The target was a DUF4180 domain-containing protein from Blastopirellula.

Target sequence: MDIRFEFELEEQLLVATTSGGWKSSQDSGLGFNKIREVAQRHQRERVLWLDDATGRPISVLQSHITGEAAADAFRGVAVVYVPRYEMTPQVRQRLDFLEAVAKNRGLRGQICLEEESARQWLRTLPCSYFALCDW

Starting minibinder sequence: MFRFRFRDRDREFSRFFRSLESFLDDAAAFPNIDFEEVFREFFDEFLPLFGRDRDRVYRILSDLFDRFRRALRRRR

Folding the sequences together gives this model.
């Protein structure tokens, strides 16, 4: 995997920044698990993921596999993904499909095109949201 | 929701068809997907699992995707 991870702890957030290049679809699953492990270690239930990395467009089938993996990895965590790379119509279609697949399986999160929108969404989650999840 | 019958196959066939049904169910909301490209990807990805049954797998997949396309047209 040729992806570099940077993590910053904020009061209620883990901020994960990824850079470099995604080499294969398997790298996405490993990346999800890495981010989840750091969030869990530092007791953060909210993740802001800023992705500066580049990579080839993934296929529709791989988007489905990746969306399933994301929902599994981020169970119990609210995550917002912010792609900071240039968007093509094909890439946007793949991300929208991936997001839908993950949300259909209970992912608490979304894709935002701007960091401030992502931060606003994460701030509006009530503290009781996570207390209810402790049931 | 698309349901596919199991033929007379082992567990590998069952897992394959459940995976395909899951994909098609999610994809139903995305009519812009190039289903000819997806058909080829599924065929190439899962063909080695079936070995000598390759022509049969092709016919089954082709039929399933044709039925899926018809179901999508009826929803529009």
């Amino acid at each position: 995997m040729d992806i570099r991870f940077e993590f910053e702890l904020e009061e209620q957030l883990l901020v994960a920044t990824t850079s470099g290049g995604w080499k294969s679809s398997q790298d996405s699953g490993l990346g999800f698990n890495k981010i989840r492990e750091v969030a869990q270690r530092h007791q953060r239930e909210r993740v802001l993921w800023l992705d500066d990395a580049t990579g080839r467009p993934i296929s529709v089938l791989q988007s489905h596999i990746t969306g399933e993996a994301a929902a599994d990895a981020f169970r119990g965590v609210a995550v917002v993904y912010v792609p900071r790379y240039e968007m093509t119509p094909q890439v946007r279609q793949r991300l929208d499909f991936l997001e839908a697949v993950a949300k259909n399986r209970g992912l608490r999160g979304q894709i935002c095109l701007e960091e401030e929108s992502a931060r606003q969404w994460l701030r509006t989650l009530p503290c009781s949201y996570f207390a209810l999840c402790d049931w | 929701m698309f349901r596919f019958r199991f033929r007379d196959r082992d567990r590998e066939f069952s897992r394959f068809f459940r995976s395909l049904e899951s994909f098609l169910d999610d994809a139903a909301a995305f009519p812009n997907i190039d289903f000819e490209e997806v058909f080829r990807e599924f065929f190439d990805e899962f063909l080695p699992l079936f070995g000598r049954d390759r022509d049969r797998v092709y016919r089954i997949l082709s039929d399933l995707f044709d039925r899926f396309r018809r179901a999508l047209r009826r929803r529009r």

Every structure and outcome here was computed, by modelling the complex and assessing its interface, and none was measured.

## Candidate 1

The binder mutations D26→Y, A27→V and F42→D together ranked lower than the starting design and left no reliable docking. D26, on helix 1, had hydrogen-bonded to the target's H64 and N104 and formed a salt bridge with its R105. A27 had rested against target F97, and F42, on helix 2, against target L61. Losing the salt bridge and putting a charge beside a leucine were both plausible costs.

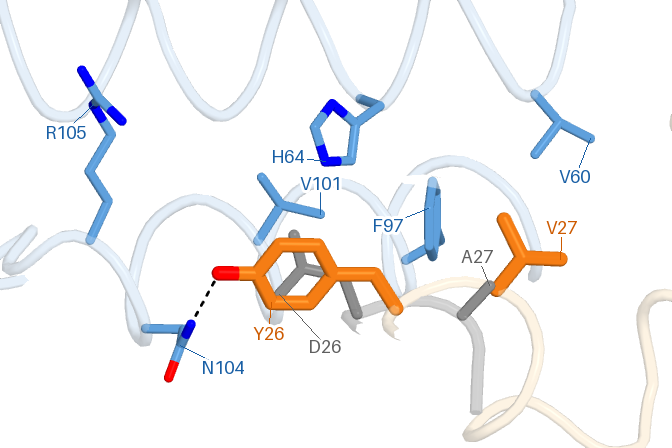
D26→Y and A27→V near target H64, F97, N104 and R105, with old side chains gray, new ones orange and target residues blue. Throughout, dashed lines are the polar contacts of just the one model drawn; the text follows the consensus of the predictions, so the two can differ.

## Candidate 2

D26→S with E41→D was predicted to diminish binding sharply. The binder could not be placed with confidence. Serine lacks the charge that had paired with target R105, and aspartate may have been too short to keep the hydrogen bonds from E41, on helix 2, to target S59 and the L61 backbone.

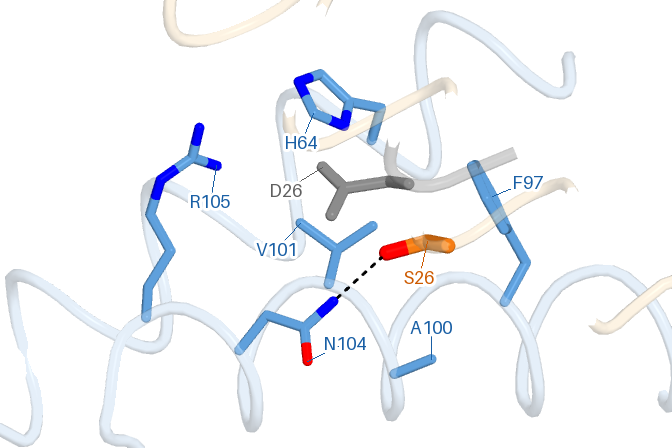
D26→S beside target H64, N104 and R105.

## Candidate 3

Pairing S22→T with D26→I had a strongly negative predicted effect, and no trustworthy binding mode emerged. Both original side chains had engaged target R105. Isoleucine might have suited the target's nearby F97 and V101, but its side chain could supply none of the aspartate's polar bonds.

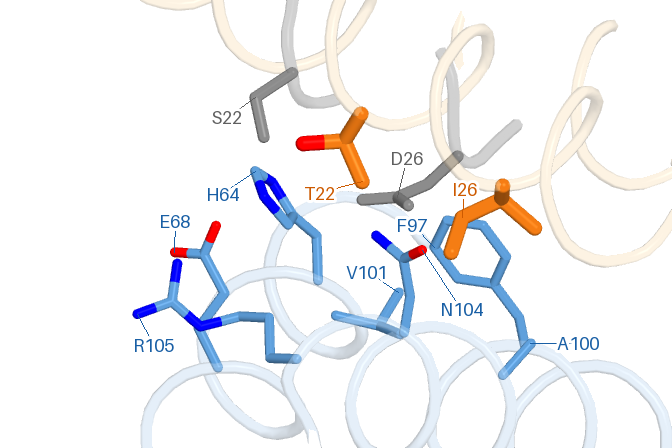
S22→T and D26→I near target H64, E68, F97 and R105.

## Candidate 4

With F23→L and E41→K, predicted binding was weaker. F23, on helix 1, had nestled among target V60, H64 and F97, whereas leucine met L61 and H64. Lysine lost the glutamate's hydrogen bonds and found no lasting partner. A new contact between binder F46 and target L61 evidently did not compensate.

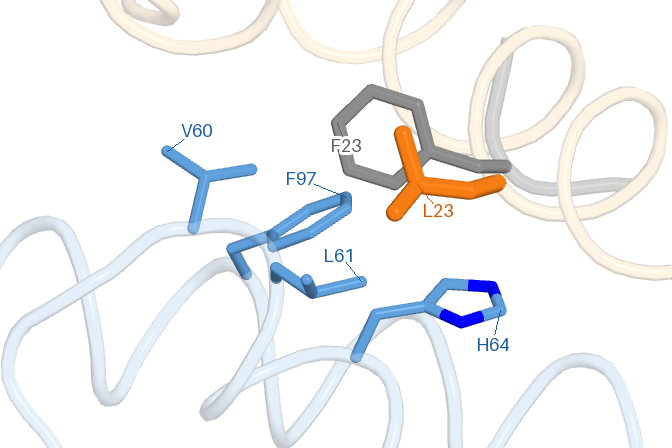
F23→L among target V60, L61, H64 and F97.

## Candidate 5

F16→L and A27→L, both on helix 1, were predicted to boost binding, and this candidate became the working design. Position 16 had no persistent target contact either way, and L27 only grazed target V60 and F97. Elsewhere, binder I33 met target Q93, binder E37 gained a salt bridge to target R94, and binder E41 settled against target S59, while binder E45 left target L61. The benefit may have come from a small shift in seating.

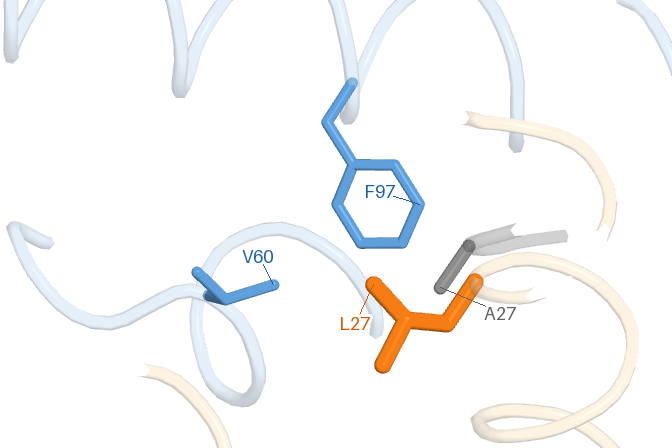
A27→L beside target V60 and F97.

## Candidate 6

D26→P with L27→M ranked far below the working design, with an uncertain docking. Proline removed the carboxylate that had bonded to target H64 and R105. Lacking a backbone amide hydrogen, it may also have distorted helix 1. The methionine's part could not be separated out.

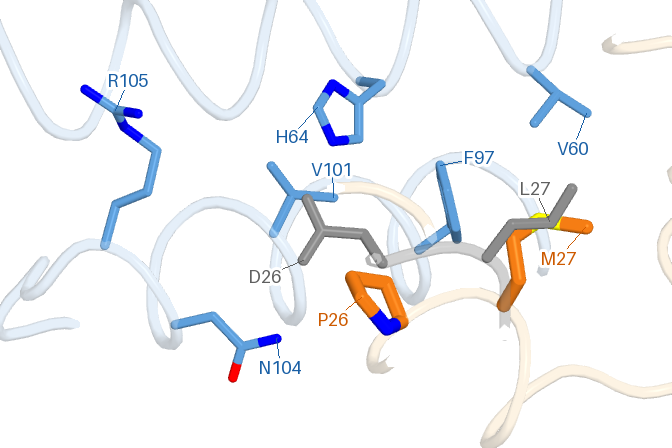
D26→P and L27→M near target V60, H64, F97 and R105.

## Candidate 7

The combination of F23→H and E45→N was predicted to be very harmful. No dependable complex was obtained. F23 had lain against target V60, L61, H64 and F97, a largely hydrophobic patch that probably suited a smaller, polar ring poorly. On helix 2, the second mutation put E45's hydrogen bonds to target S59 and Q62 at risk.

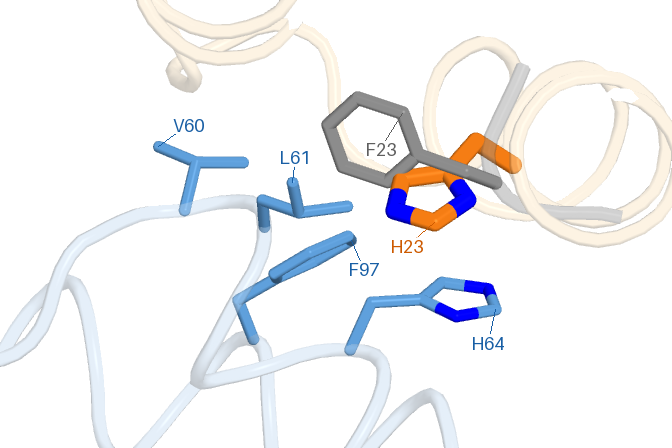
F23→H among target V60, L61, H64 and F97.

## Candidate 8

For S19→L with S22→R, the predicted effect was positive, and both were carried forward. S19 had made no lasting contact, but leucine reached target L61 and I65, extending the hydrophobic face of helix 1. R22 traded the serine's hydrogen bond to target R105 for a salt bridge with target E68. It also sat near the like charge of R105, a cost the new contacts apparently outweighed, along with the loss of binder E37's bridge to target R94.

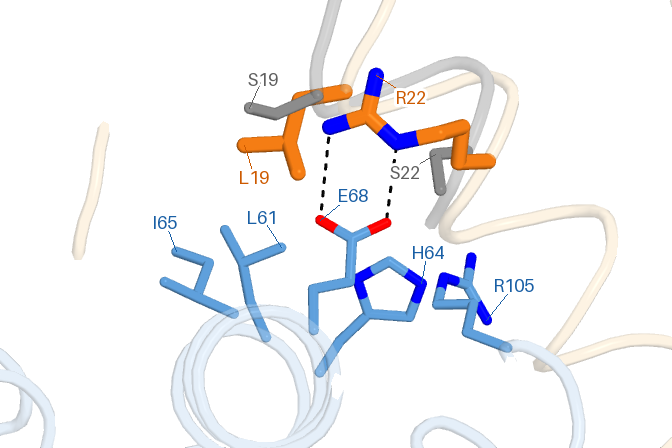
S19→L and S22→R near target L61, I65, E68 and R105.

## Candidate 9

L27→I together with F30→E was predicted to diminish binding. Isoleucine did settle against target F97. In the following loop, however, F30 had covered target D96, F97 and A100, and glutamate kept only F97. The lost coverage, with a negative charge introduced near target D96, seemed the likelier cause.

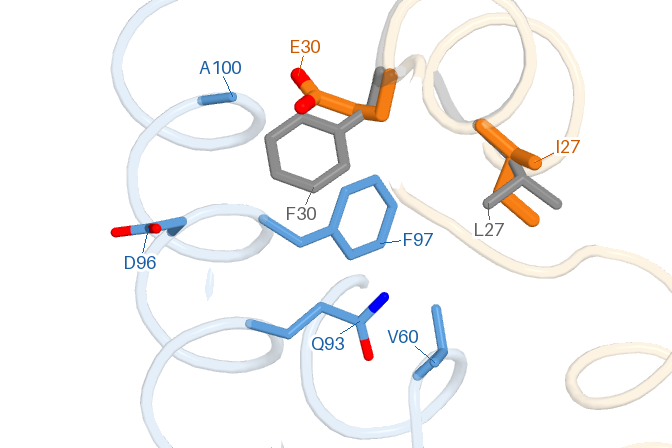
L27→I and F30→E near target D96, F97 and A100.

## Candidate 10

F39→R on helix 2 and R69→E on helix 3 were predicted to be harmless, ranking about level with the working design, and were not kept. Neither position engaged the target steadily before or after. The salt bridge from binder E37 to target R94 returned without an evident net benefit.

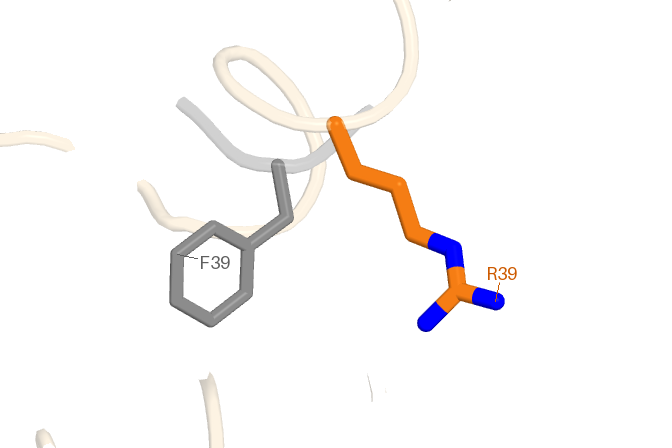
F39→R, with no target residue close enough to draw.

## Candidate 11

Predicted binding was much weaker with F30→Y, E41→M and E45→S, and the binder's placement became unreliable. E41 had bonded to the target's V60 backbone and R94, and E45 to its S59 and Q62. Removing both carboxylates probably loosened helix 2, though the tyrosine hydroxyl may also have fitted badly near target D96, F97 and A100.

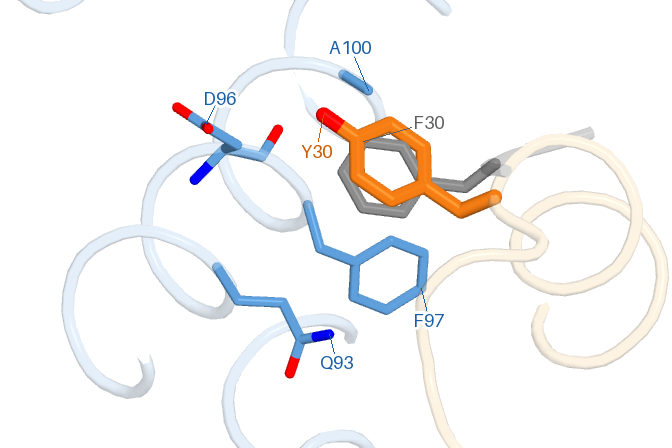
F30→Y beside target Q93, D96, F97 and A100.

## Candidate 12

The candidate carrying F23→A, D26→F and F30→H ranked far lower and gave no convincing docking. All three original residues had touched target F97, so the mutations probably dismantled much of its surroundings while also removing D26's polar bonds.

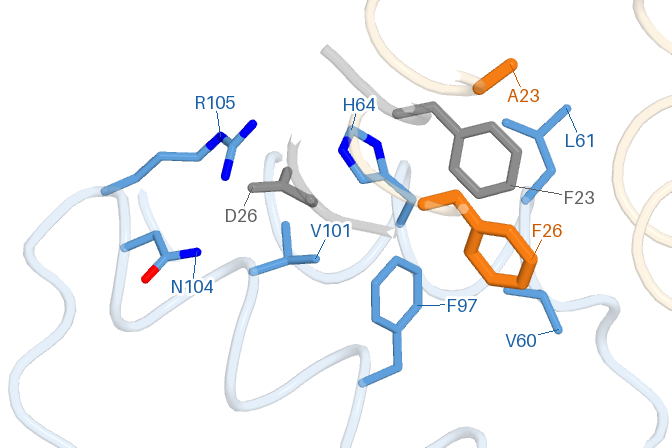
F23→A and D26→F, laid onto the earlier design's pose, near target V60, H64, F97 and R105.

## Candidate 13

N32→E, F42→L and F43→Y were jointly predicted to be helpful and entered the working design. Loop residue 32 kept its hydrogen bond to target Q93, made through the backbone. L42 preserved the hydrophobic contact with target L61, and position 43 stayed off the interface. Binder L20 gained contact with L61 as binder F46 lost it, and binder E45 lost its bond to target Q62. These exchanges did not clearly explain the gain.

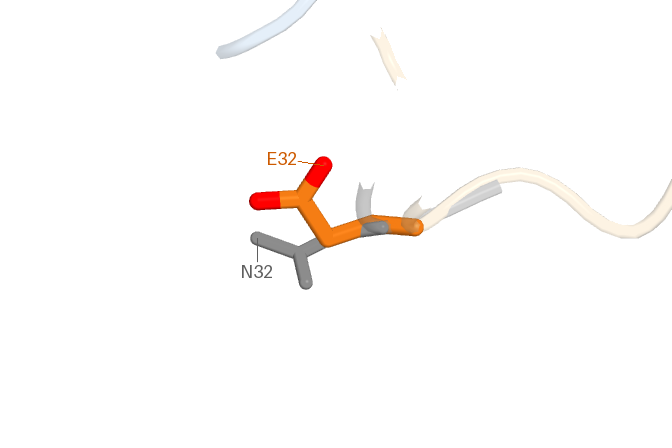
N32→E, with no target residue near enough to be shown.

## Candidate 14

The predicted effect of F23→Y with E37→M was negative. Tyrosine retained the ring's contacts and added a hydrogen bond to the target's L61 backbone. On helix 2, methionine gave up E37's hydrogen bond to target Q90 and salt bridge to R94, and merely brushed the surface. Binder L20, V38 and E45 also lost contacts. Either the missing charge or a shift to accommodate the hydroxyl could have been responsible.

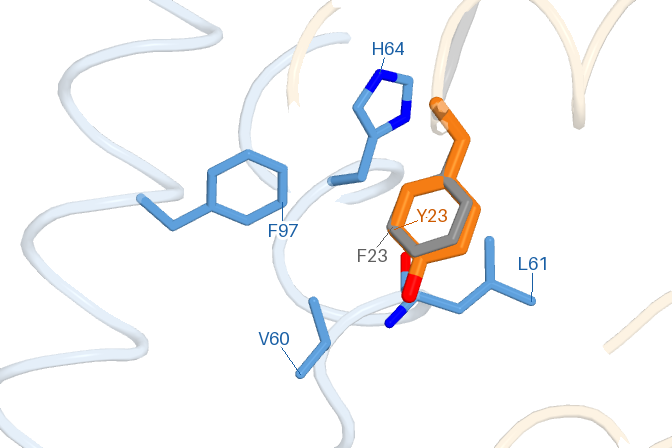
F23→Y among target V60, L61, H64 and F97.

## Candidate 15

Combining D26→E, L27→P and E32→F was predicted to diminish binding severely, and left the docking unresolved. Glutamate kept the charge but may have been too long for the site formed by target H64, N104 and R105. Proline, replacing a leucine that now leaned on target F97, could equally have disrupted helix 1.

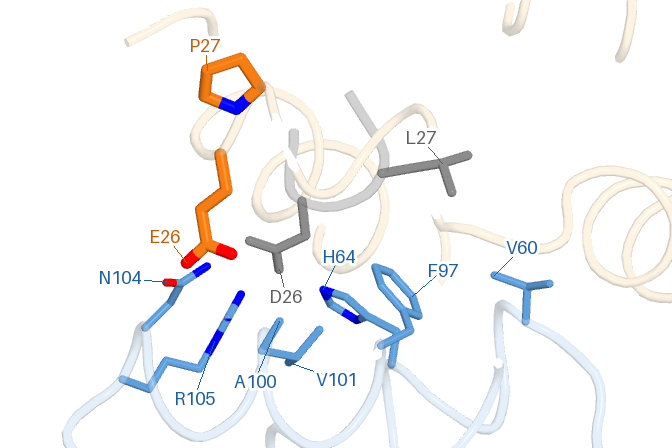
D26→E and L27→P, overlaid on the earlier design's pose, near target H64, F97, N104 and R105.

## Candidate 16

E32→L with E45→S ranked lower. The backbone hydrogen bond from position 32 to target Q93 survived, but serine at 45 no longer reached target S59. That loss was the visible explanation, although a cost from leucine in the loop could not be excluded.

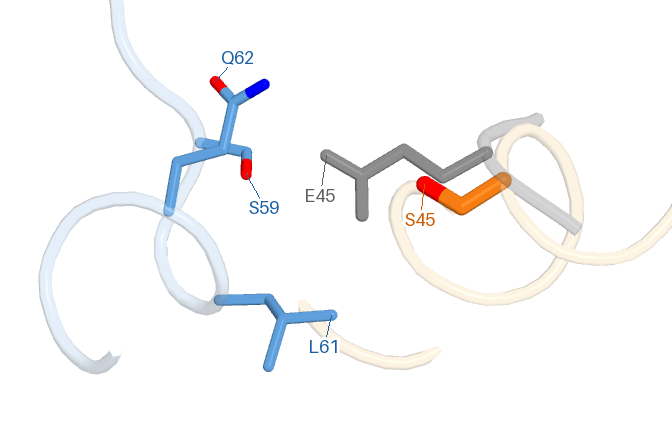
E45→S near target S59, L61 and Q62.

## Candidate 17

With R9→S in a loop and E21→Q on helix 1, predicted binding was stronger, and both mutations were kept. Neither position had a stable target partner before or after, and binder L20 lost its contact with target L61. The contacts did not account for the improvement.

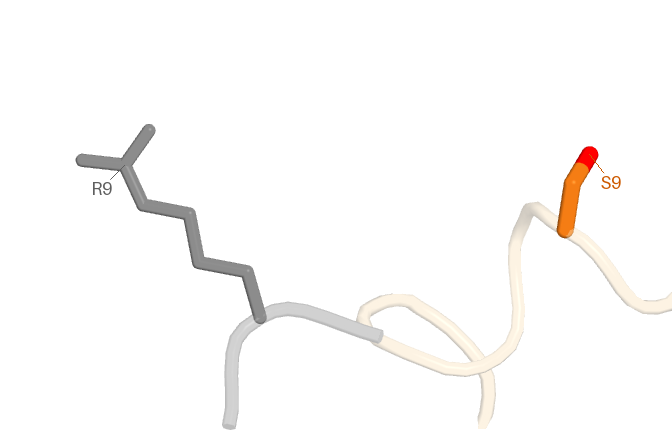
R9→S, with the old binder laid onto the new pose and no target residue close enough to draw.

## Candidate 18

E36→S on helix 2 and G51→P in the following loop were predicted to be harmful. Neither site held a target contact, and the interface differed only in binder F46 regaining target L61, which did not explain the result. Proline may have strained a turn that relied on glycine's flexibility.

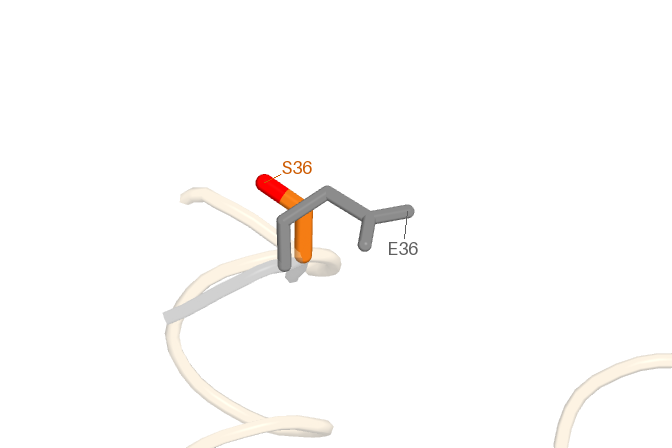
E36→S, with no target residue within drawing distance.

## The final design and what the predictions favored

Candidate 17 was the best overall, ranking far above the start with a confidently predicted interface. It carried R9→S, F16→L, S19→L, E21→Q, S22→R, A27→L, N32→E, F42→L and F43→Y.

Final sequence: MFRFRFRDSDREFSRLFRLLQRFLDDLAAFPEIDFEEVFRELYDEFLPLFGRDRDRVYRILSDLFDRFRRALRRRR

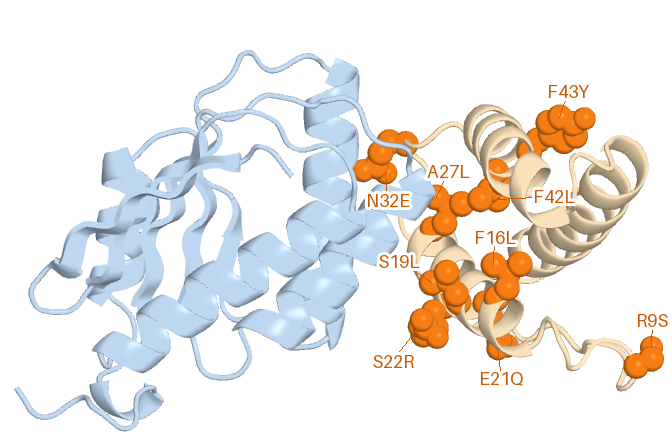
The final complex, with the target pale blue, the binder pale orange and side chains that differ from the start as orange spheres.

The predictions favored a binder that covered the target's hydrophobic V60, L61, I65, F97 and A100. Phenylalanines at binder positions 23 and 30 did much of this, supported by aliphatic side chains at 19, 33, 38 and 42. Beside them, aspartate at 26 linked target H64, N104 and R105. Every candidate that replaced it lost a reliable docking, although it was never mutated alone.

Around that center, the predictions favored long, charged side chains: arginine at 22 facing target E68, and glutamates at 37, 41 and 45 facing the target's Q90, R94 and S59. Position 32 bonded through its backbone and kept that bond with different side chains.

They disfavored candidates that shrank the rings at 23 or 30 or made them more polar, shortened or neutralized those helix 2 glutamates, put a charge at 42, or introduced proline into helix 1. Because mutations always came in groups, these preferences for individual positions remained inferences.